Variants of an antibody Fv against a Paenibacillus phage portal protein

Our target was a phage portal protein from Paenibacillus, or possibly one domain of it: MATTDDGRPKKTATYAEYLVQTALKILNTERFQYVVYDADIGVERSEWANWEDVEIKRDIEEALTAHAEISQAEVLSMERDGQNMYLKIKLTGLAGEAELKEAIEL

The starting Fv, numbered sequentially along each chain, was: VH: QVQLQESGPGLVKPSQTLSLTCSFSGFSLSNSRDGVGWIRQPSGKGLEWLAHIYSRRPDNYNPSLKSRLTISKDTSKNQVSLKITSVTAADTAVYFCAHSYSRAEWFAYWGQGTLVTVSS VL: DIQMTQSTSSLSASVGDRVTITCRASQSISGYLNWYQQKPGKAVKLLIYYANKLQSGVPSRFSGSGSGTDYTLTISSLQQEDFATYFCQQDHGNSATFGQGTKLEIK

The predicted pose of the binder on its target:
Amino acid sequence: MATTDDGRPKKTATYAEYLVQTALKILNTERFQYVVYDADIGVERSEWANWEDVEIKRDIEEALTAHAEISQAEVLSMERDGQNMYLKIKLTGLAGEAELKEAIEL
Amino acid sequence: QVQLQESGPGLVKPSQTLSLTCSFSGFSLSNSRDGVGWIRQPSGKGLEWLAHIYSRRPDNYNPSLKSRLTISKDTSKNQVSLKITSVTAADTAVYFCAHSYSRAEWFAYWGQGTLVTVSS
Amino acid sequence: DIQMTQSTSSLSASVGDRVTITCRASQSISGYLNWYQQKPGKAVKLLIYYANKLQSGVPSRFSGSGSGTDYTLTISSLQQEDFATYFCQQDHGNSATFGQGTKLEIK
Repeated sequence: MATTDDGRPKKTATYAEYLVQTALKILNTERFQYVVYDADIGVERSEWANWEDVEIKRDIEEALTAHAEISQAEVLSMERDGQNMYLKIKLTGLAGEAELKEAIEL
Repeated sequence: QVQLQESGPGLVKPSQTLSLTCSFSGFSLSNSRDGVGWIRQPSGKGLEWLAHIYSRRPDNYNPSLKSRLTISKDTSKNQVSLKITSVTAADTAVYFCAHSYSRAEWFAYWGQGTLVTVSS
Repeated sequence: DIQMTQSTSSLSASVGDRVTITCRASQSISGYLNWYQQKPGKAVKLLIYYANKLQSGVPSRFSGSGSGTDYTLTISSLQQEDFATYFCQQDHGNSATFGQGTKLEIK
């Protein structure tokens, strides 16, 4: 998706699509993996197999709201099916809202 | 079995720094699942959260007290310390340390508390 | 900053009663609400975390419910050992805030 200089979508792309893409990038970033010293970037996904669902929910919500564009994030549902976890997440950004549905391999 | 025990000076003079130690067993702050929080309670009053340390993120402080608080850990000794600078009579309280899982601040296991009195 | 209000500071009840203690947050806390029991001379005990999850070792007569800003702790049949002070506490985001407490007294 094409974006503006600050990482927002072009004015012809939906704001909701921008929020979803931003959230997916964060969820696919393993926290503490990079030399970059910002401990708030990404999620502790390698630990999720050992965590309760509420701990995973918190990790997701805190990682998403660390991004300046995402003012609120709420995991609406988490359903485990074998090695997969099905997420539904409400995203509230500075200029609108979006819902993310994603399947995550644990 | 998770156990925590607070130790402190008992009596501290105004304007001094209050130092508290939480000694614990049954978990380690070298893994990613465990944290320690500090909570205080003045006599006959409610609970006030002070600070939280989790092994994999920066320390978290009560914003109204942040300028006076420092939390730290000694992973090899299984200890967490809290310092409160420039104490006054308002800092007289029972001080508790408590265990939490991950970076959550639900405190599953608590110490018995240690009374600190600020008096000249 | 999220403020927690327990509108009832003291509540009298008898053994066997069903007791409900309420807690209100100044903004939505998305279920990040915990309940604690405190007795004089005893360690504080976690009862309920994440609004309705029962901590290990806590009797099933304790339950929690609620969402958004309004939360309750229920004791389905009060026992002698349940006379204590009960605190709610939010842990939404990077802060933790306790309610003022509700003292449950013998009638």

Every structure and every change in binding described here was predicted by computation, and none was measured.

The first step put glutamine in place of light Tyr50, in CDR-L2. Next to the starting design, this variant was predicted to bind far worse. The tyrosine had rested against the target's Val54 and hydrogen-bonded to its Lys57, both on a helix. With glutamine, the model could not place the antibody reliably, which suggested that a flexible polar side chain was a poor stand-in for the ring.

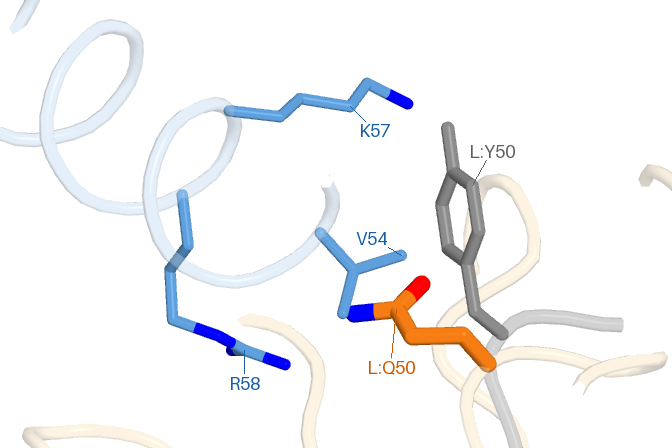
Glutamine in place of light Tyr50, with the old side chain gray, the new one orange, and target Val54, Lys57 and Arg58 blue. In every panel, a dashed line is a polar contact in that particular model; a bond that most other predictions lack is treated as absent in the text.

For leucine in place of heavy Arg33, in CDR-H1, the model expected binding to fall steeply. The arginine had lain against target Trp51 and hydrogen-bonded to the backbone of target Asn50. Leucine offers neither a charge nor a side-chain hydrogen bond, which may be why no dependable binding arrangement emerged.

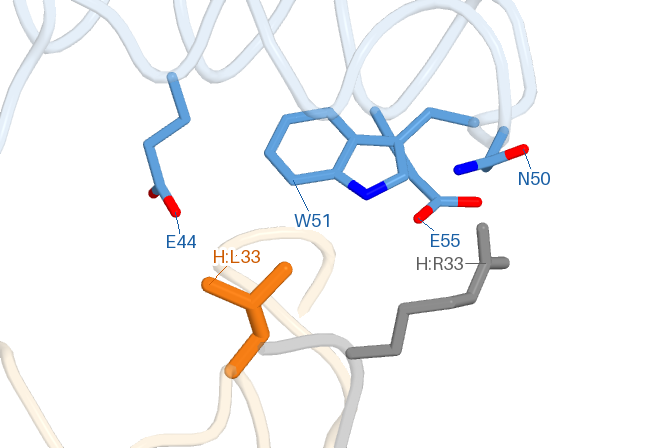
Leucine in place of heavy Arg33, with target Asn50, Trp51 and Glu55.

Proline in place of heavy Glu105, in CDR-H3, made a stronger predicted binder, and this became the working design. Neither residue touched the target consistently, although elsewhere heavy Arg57 gained a salt bridge to target Asp40. Proline may have stiffened the loop, or shedding a negative charge may have helped near an acidic surface. The contacts did not settle it.

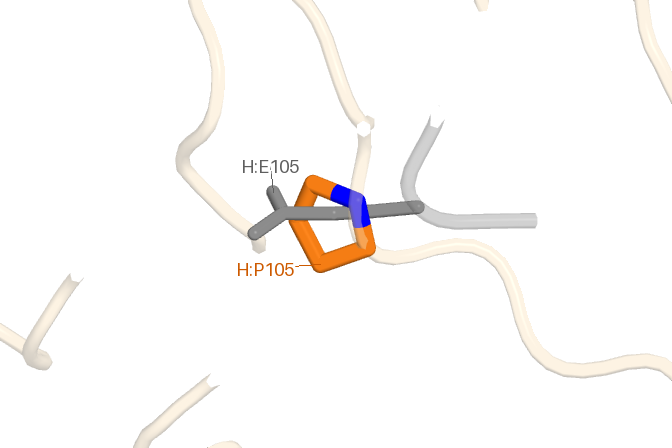
Proline in place of heavy Glu105, with no target residue near enough to draw.

The next step paired asparagine in place of heavy Arg103, in CDR-H3, with aspartate in place of light Tyr32, in CDR-L1. It seemed to leave predicted affinity about where it was, and the pair was not kept. The arginine had formed salt bridges with target Glu44, Asp59 and Glu62, whereas asparagine lay against target Glu55 and Arg58, with hydrogen bonds involving the backbone. The tyrosine had leaned on target Lys57 and Arg58 and hydrogen-bonded to Glu61, and aspartate exchanged all that for a salt bridge to the same Arg58. An even result like this can conceal opposing effects.

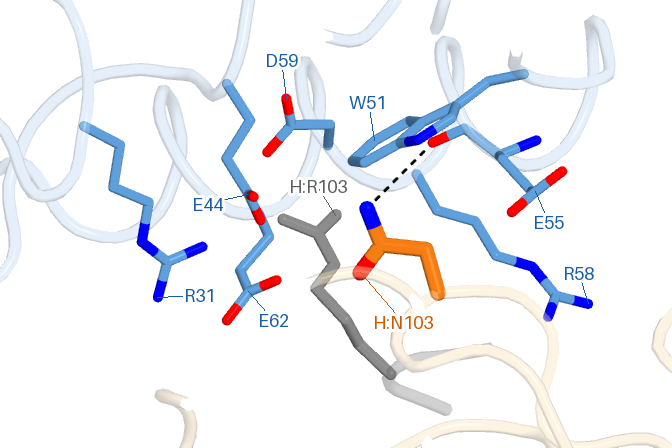
Asparagine in place of heavy Arg103, with target Glu44, Glu55, Arg58, Asp59 and Glu62.

In CDR-H2 came serine in place of heavy Tyr54 and aspartate in place of heavy Arg56. Modelled binding moved in no clear direction, so the working design stood. The tyrosine's hydrogen bond to target Glu44 disappeared, as did the arginine's contact with target Phe32 and its salt bridges to Glu44 and Glu47. Aspartate even brought a like charge near that Glu44. Apparently the interface depended little on these two side chains.

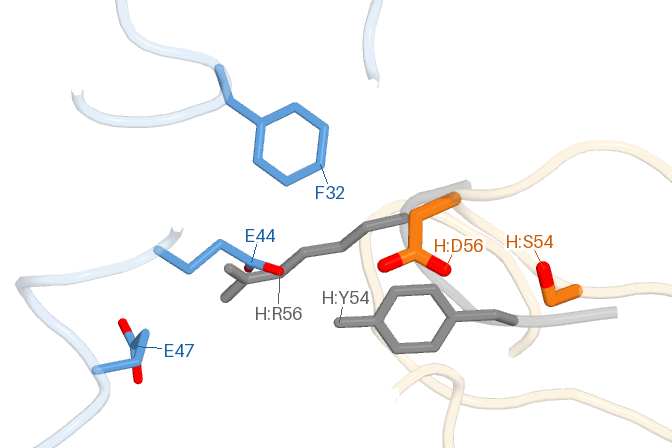
Serine in place of heavy Tyr54 and aspartate in place of heavy Arg56, with target Phe32, Glu44 and Glu47.

Asparagine in place of heavy Arg103 was then tried alone. Compared with the working design, it was predicted to bind better, and it was carried forward. For all its salt bridges, the arginine had sat near the positive charge of target Arg31. Asparagine settled against target Trp51 and hydrogen-bonded to the backbone of target Glu55, so a smaller, neutral residue seemed to fit better. This also implied that aspartate at light 32 had cancelled the benefit earlier.

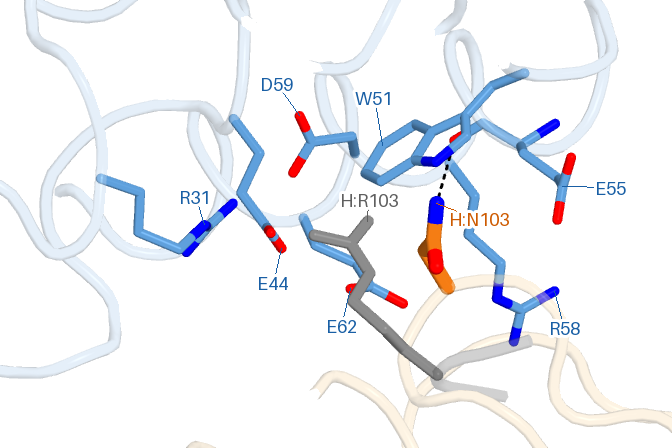
Asparagine in place of heavy Arg103, with target Arg31, Trp51 and Glu55.

For glutamate in place of heavy Pro105, restoring the original residue, binding was expected to fall. By now the proline was resting on target Arg58. Glutamate made a salt bridge to that same arginine and still lost, consistent with loop shape or overall charge mattering more than the ion pair. Proline stayed.

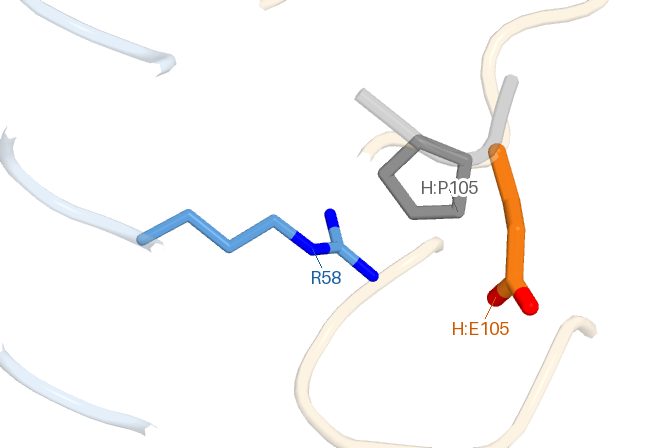
Glutamate in place of heavy Pro105, with target Arg58.

Arginine in place of light Tyr32, together with aspartate in place of light Gly93 in CDR-L3, gave a weaker predicted binder than the working design. The arginine turned the tyrosine's hydrogen bond with target Glu61 into a salt bridge, but lost the packing on target Lys57 and set a positive charge beside Arg58. Heavy Trp106 also came away from target Val54. Aspartate, like glycine, only grazed target Arg58. The contacts cast more suspicion on light 32, though the two substitutions were not separated.

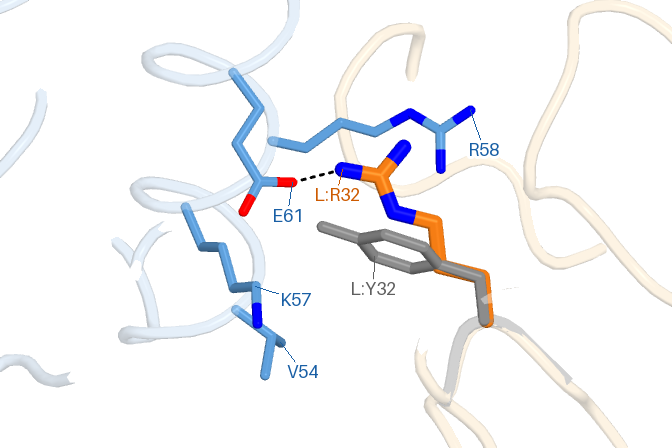
Arginine in place of light Tyr32, with target Val54, Lys57, Arg58 and Glu61.

Valine in place of light Tyr50 appeared to leave computed affinity lower, and was set aside. Valine still met target Val54 but no longer reached Lys57, and heavy Trp106 again lost its hold on target Val54. Taken with the glutamine result, this suggested that the position needed both a hydrophobic surface and the reach of a ring.

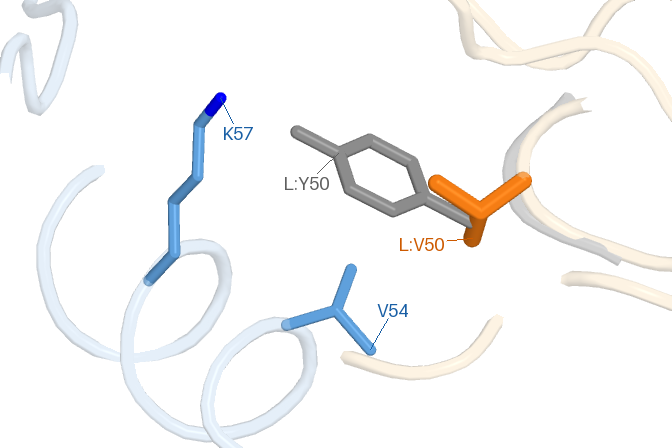
Valine in place of light Tyr50, with target Val54 and Lys57.

With glycine in place of heavy Arg57, in CDR-H2, the direction of predicted binding was sharply downward. In the working design, this arginine formed salt bridges with target Glu44, Asp59 and Glu62, the acidic cluster once engaged by heavy Arg103. Glycine made no lasting contact. A positive charge reaching that cluster seemed well worth the proximity of target Arg31, and the arginine remained.

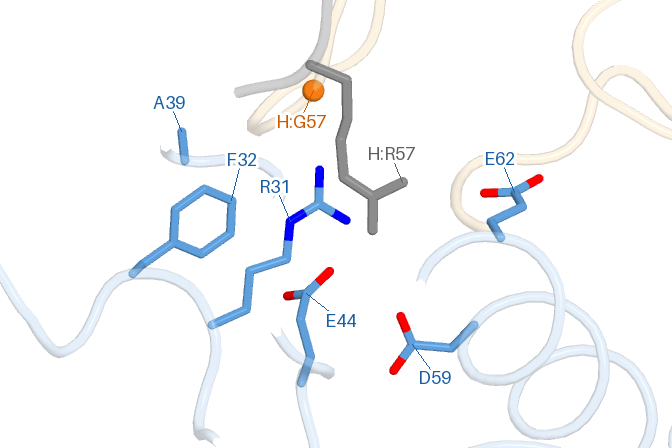
Glycine in place of heavy Arg57, with target Arg31, Glu44, Asp59 and Glu62.

Another step combined glutamine in place of heavy Arg33 with serine in place of heavy Asn103. Next to the working design, the variant was modelled as binding worse. Glutamine stayed against target Trp51 but gave up the salt bridge that the arginine now made to target Glu55. Serine lost the asparagine's packing and hydrogen bond, merely brushing target Arg58 and Glu62. Either loss could have contributed, and neither substitution was kept.

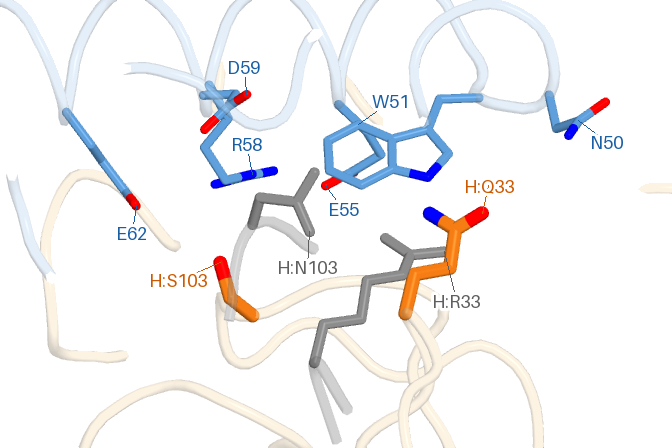
Glutamine in place of heavy Arg33 and serine in place of heavy Asn103, with target Trp51, Glu55, Arg58 and Glu62.

For histidine in place of heavy Arg33 plus leucine in place of heavy Arg57, the model expected a large fall in binding. It found no trustworthy placement for the antibody, so there were no new contacts to interpret. The likely cause was removing the charged partners of target Glu55 and the acidic cluster at once.

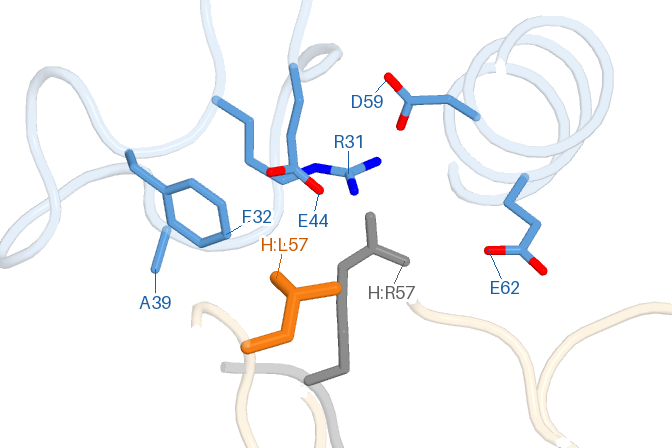
Leucine in place of heavy Arg57, with target Glu44, Asp59 and Glu62.

Glutamine in place of heavy Arg33, on its own, made a weaker predicted binder. Contact with target Trp51 survived, but the salt bridge to target Glu55 went, along with the hydrogen bond from heavy Asn103 to that residue's backbone. Glutamine was therefore costly even without the serine, probably for want of a charge, and arginine was retained.

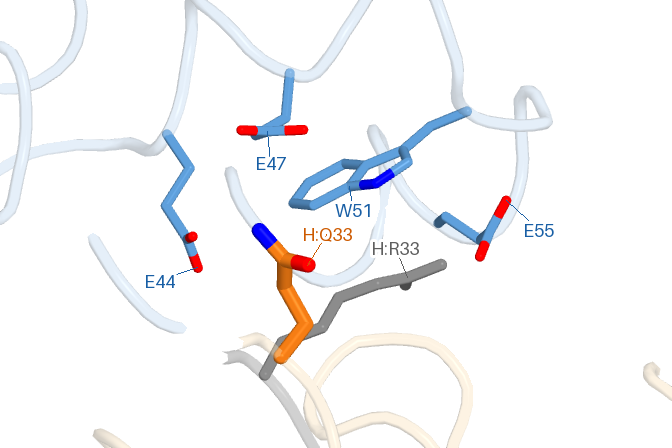
Glutamine in place of heavy Arg33, with target Trp51 and Glu55.

Asparagine in place of light Tyr49, a framework residue, seemed to lower predicted affinity. The tyrosine had both pressed against target Glu52 and hydrogen-bonded to it, while asparagine, presumably too short, held no stable contact. CDR-H3 contacts shifted as well: heavy Ser102 picked up target Glu55, while heavy Asn103 let go of target Trp51 and Glu55. The working design kept its tyrosine.

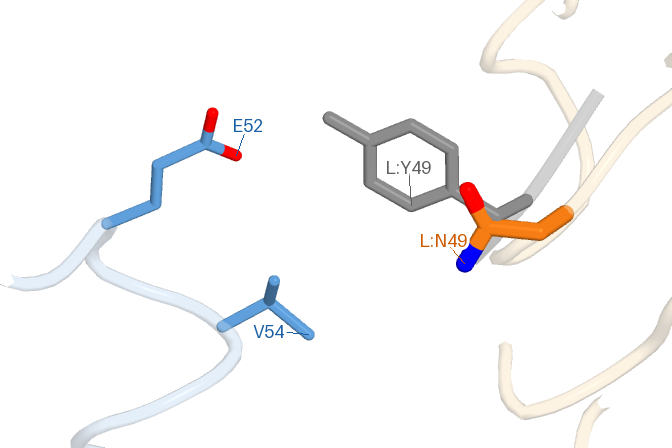
Asparagine in place of light Tyr49, with target Glu52 and Val54.

With valine in place of heavy Asn103 and isoleucine in place of light Gly93, modelled binding moved upward, and both entered the working design. Valine gave up the asparagine's hydrogen bond but nestled among target Trp51, Glu55, Arg58 and Asp59. Isoleucine lay against target Glu61, where glycine had only skimmed Arg58. Charged side chains have hydrocarbon stems, and covering them plausibly helped, though neither substitution could be credited alone.

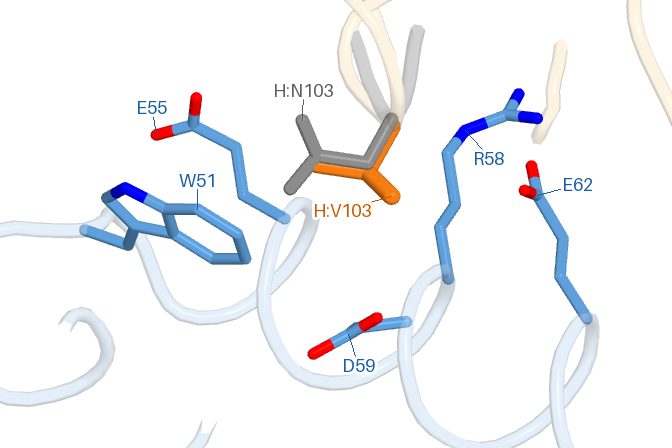
Valine in place of heavy Asn103, with target Trp51, Glu55, Arg58 and Asp59.

Then came tyrosine in place of heavy Trp106, in CDR-H3. Against the working design, it was predicted to bind worse and was not kept. Tryptophan had covered target Val54, whereas tyrosine made no persistent contact, probably because its smaller ring fell short. New packing between light Tyr50 and target Lys57 did not make up the difference.

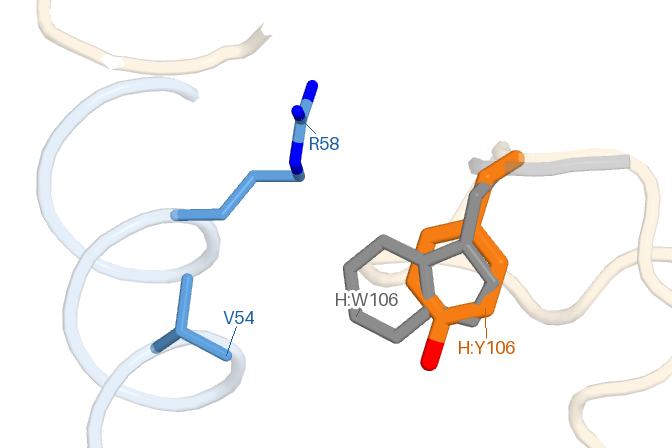
Tyrosine in place of heavy Trp106, with target Val54 and Arg58.

The best design overall thus carried heavy Val103, heavy Pro105 and light Ile93. It had a confidently modelled interface and was predicted to bind far better than the start: VH: QVQLQESGPGLVKPSQTLSLTCSFSGFSLSNSRDGVGWIRQPSGKGLEWLAHIYSRRPDNYNPSLKSRLTISKDTSKNQVSLKITSVTAADTAVYFCAHSYSVAPWFAYWGQGTLVTVSS VL: DIQMTQSTSSLSASVGDRVTITCRASQSISGYLNWYQQKPGKAVKLLIYYANKLQSGVPSRFSGSGSGTDYTLTISSLQQEDFATYFCQQDHINSATFGQGTKLEIK

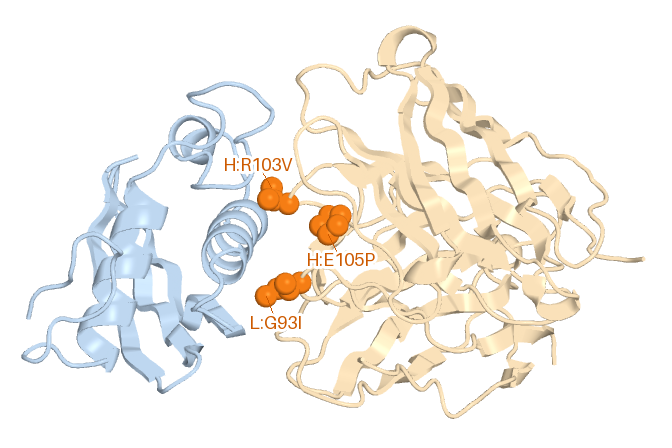
The whole final complex, with the target pale blue, the binder pale orange, and side chains that differ from the start as orange spheres.

So what did this target want from a binder? The predictions favored arginines at heavy 33 and heavy 57, the former facing target Trp51 and Glu55, the latter the cluster of Glu44, Asp59 and Glu62. They favored large aromatics along the target's surface from Glu52 to Glu61, namely tyrosines at light 32, 49 and 50 and tryptophan at heavy 106. They also preferred proline at heavy 105 and a compact, neutral residue at heavy 103, best of all valine accompanied by isoleucine at light 93. Heavy 54 and 56 appeared more forgiving.

The predictions argued against neutralizing either key arginine, shrinking the aromatics or, less certainly, putting a charge at light 32. Even on so charged a surface, a salt bridge was no guarantee of better predicted binding, and at several positions the model preferred a neutral side chain that fitted closely.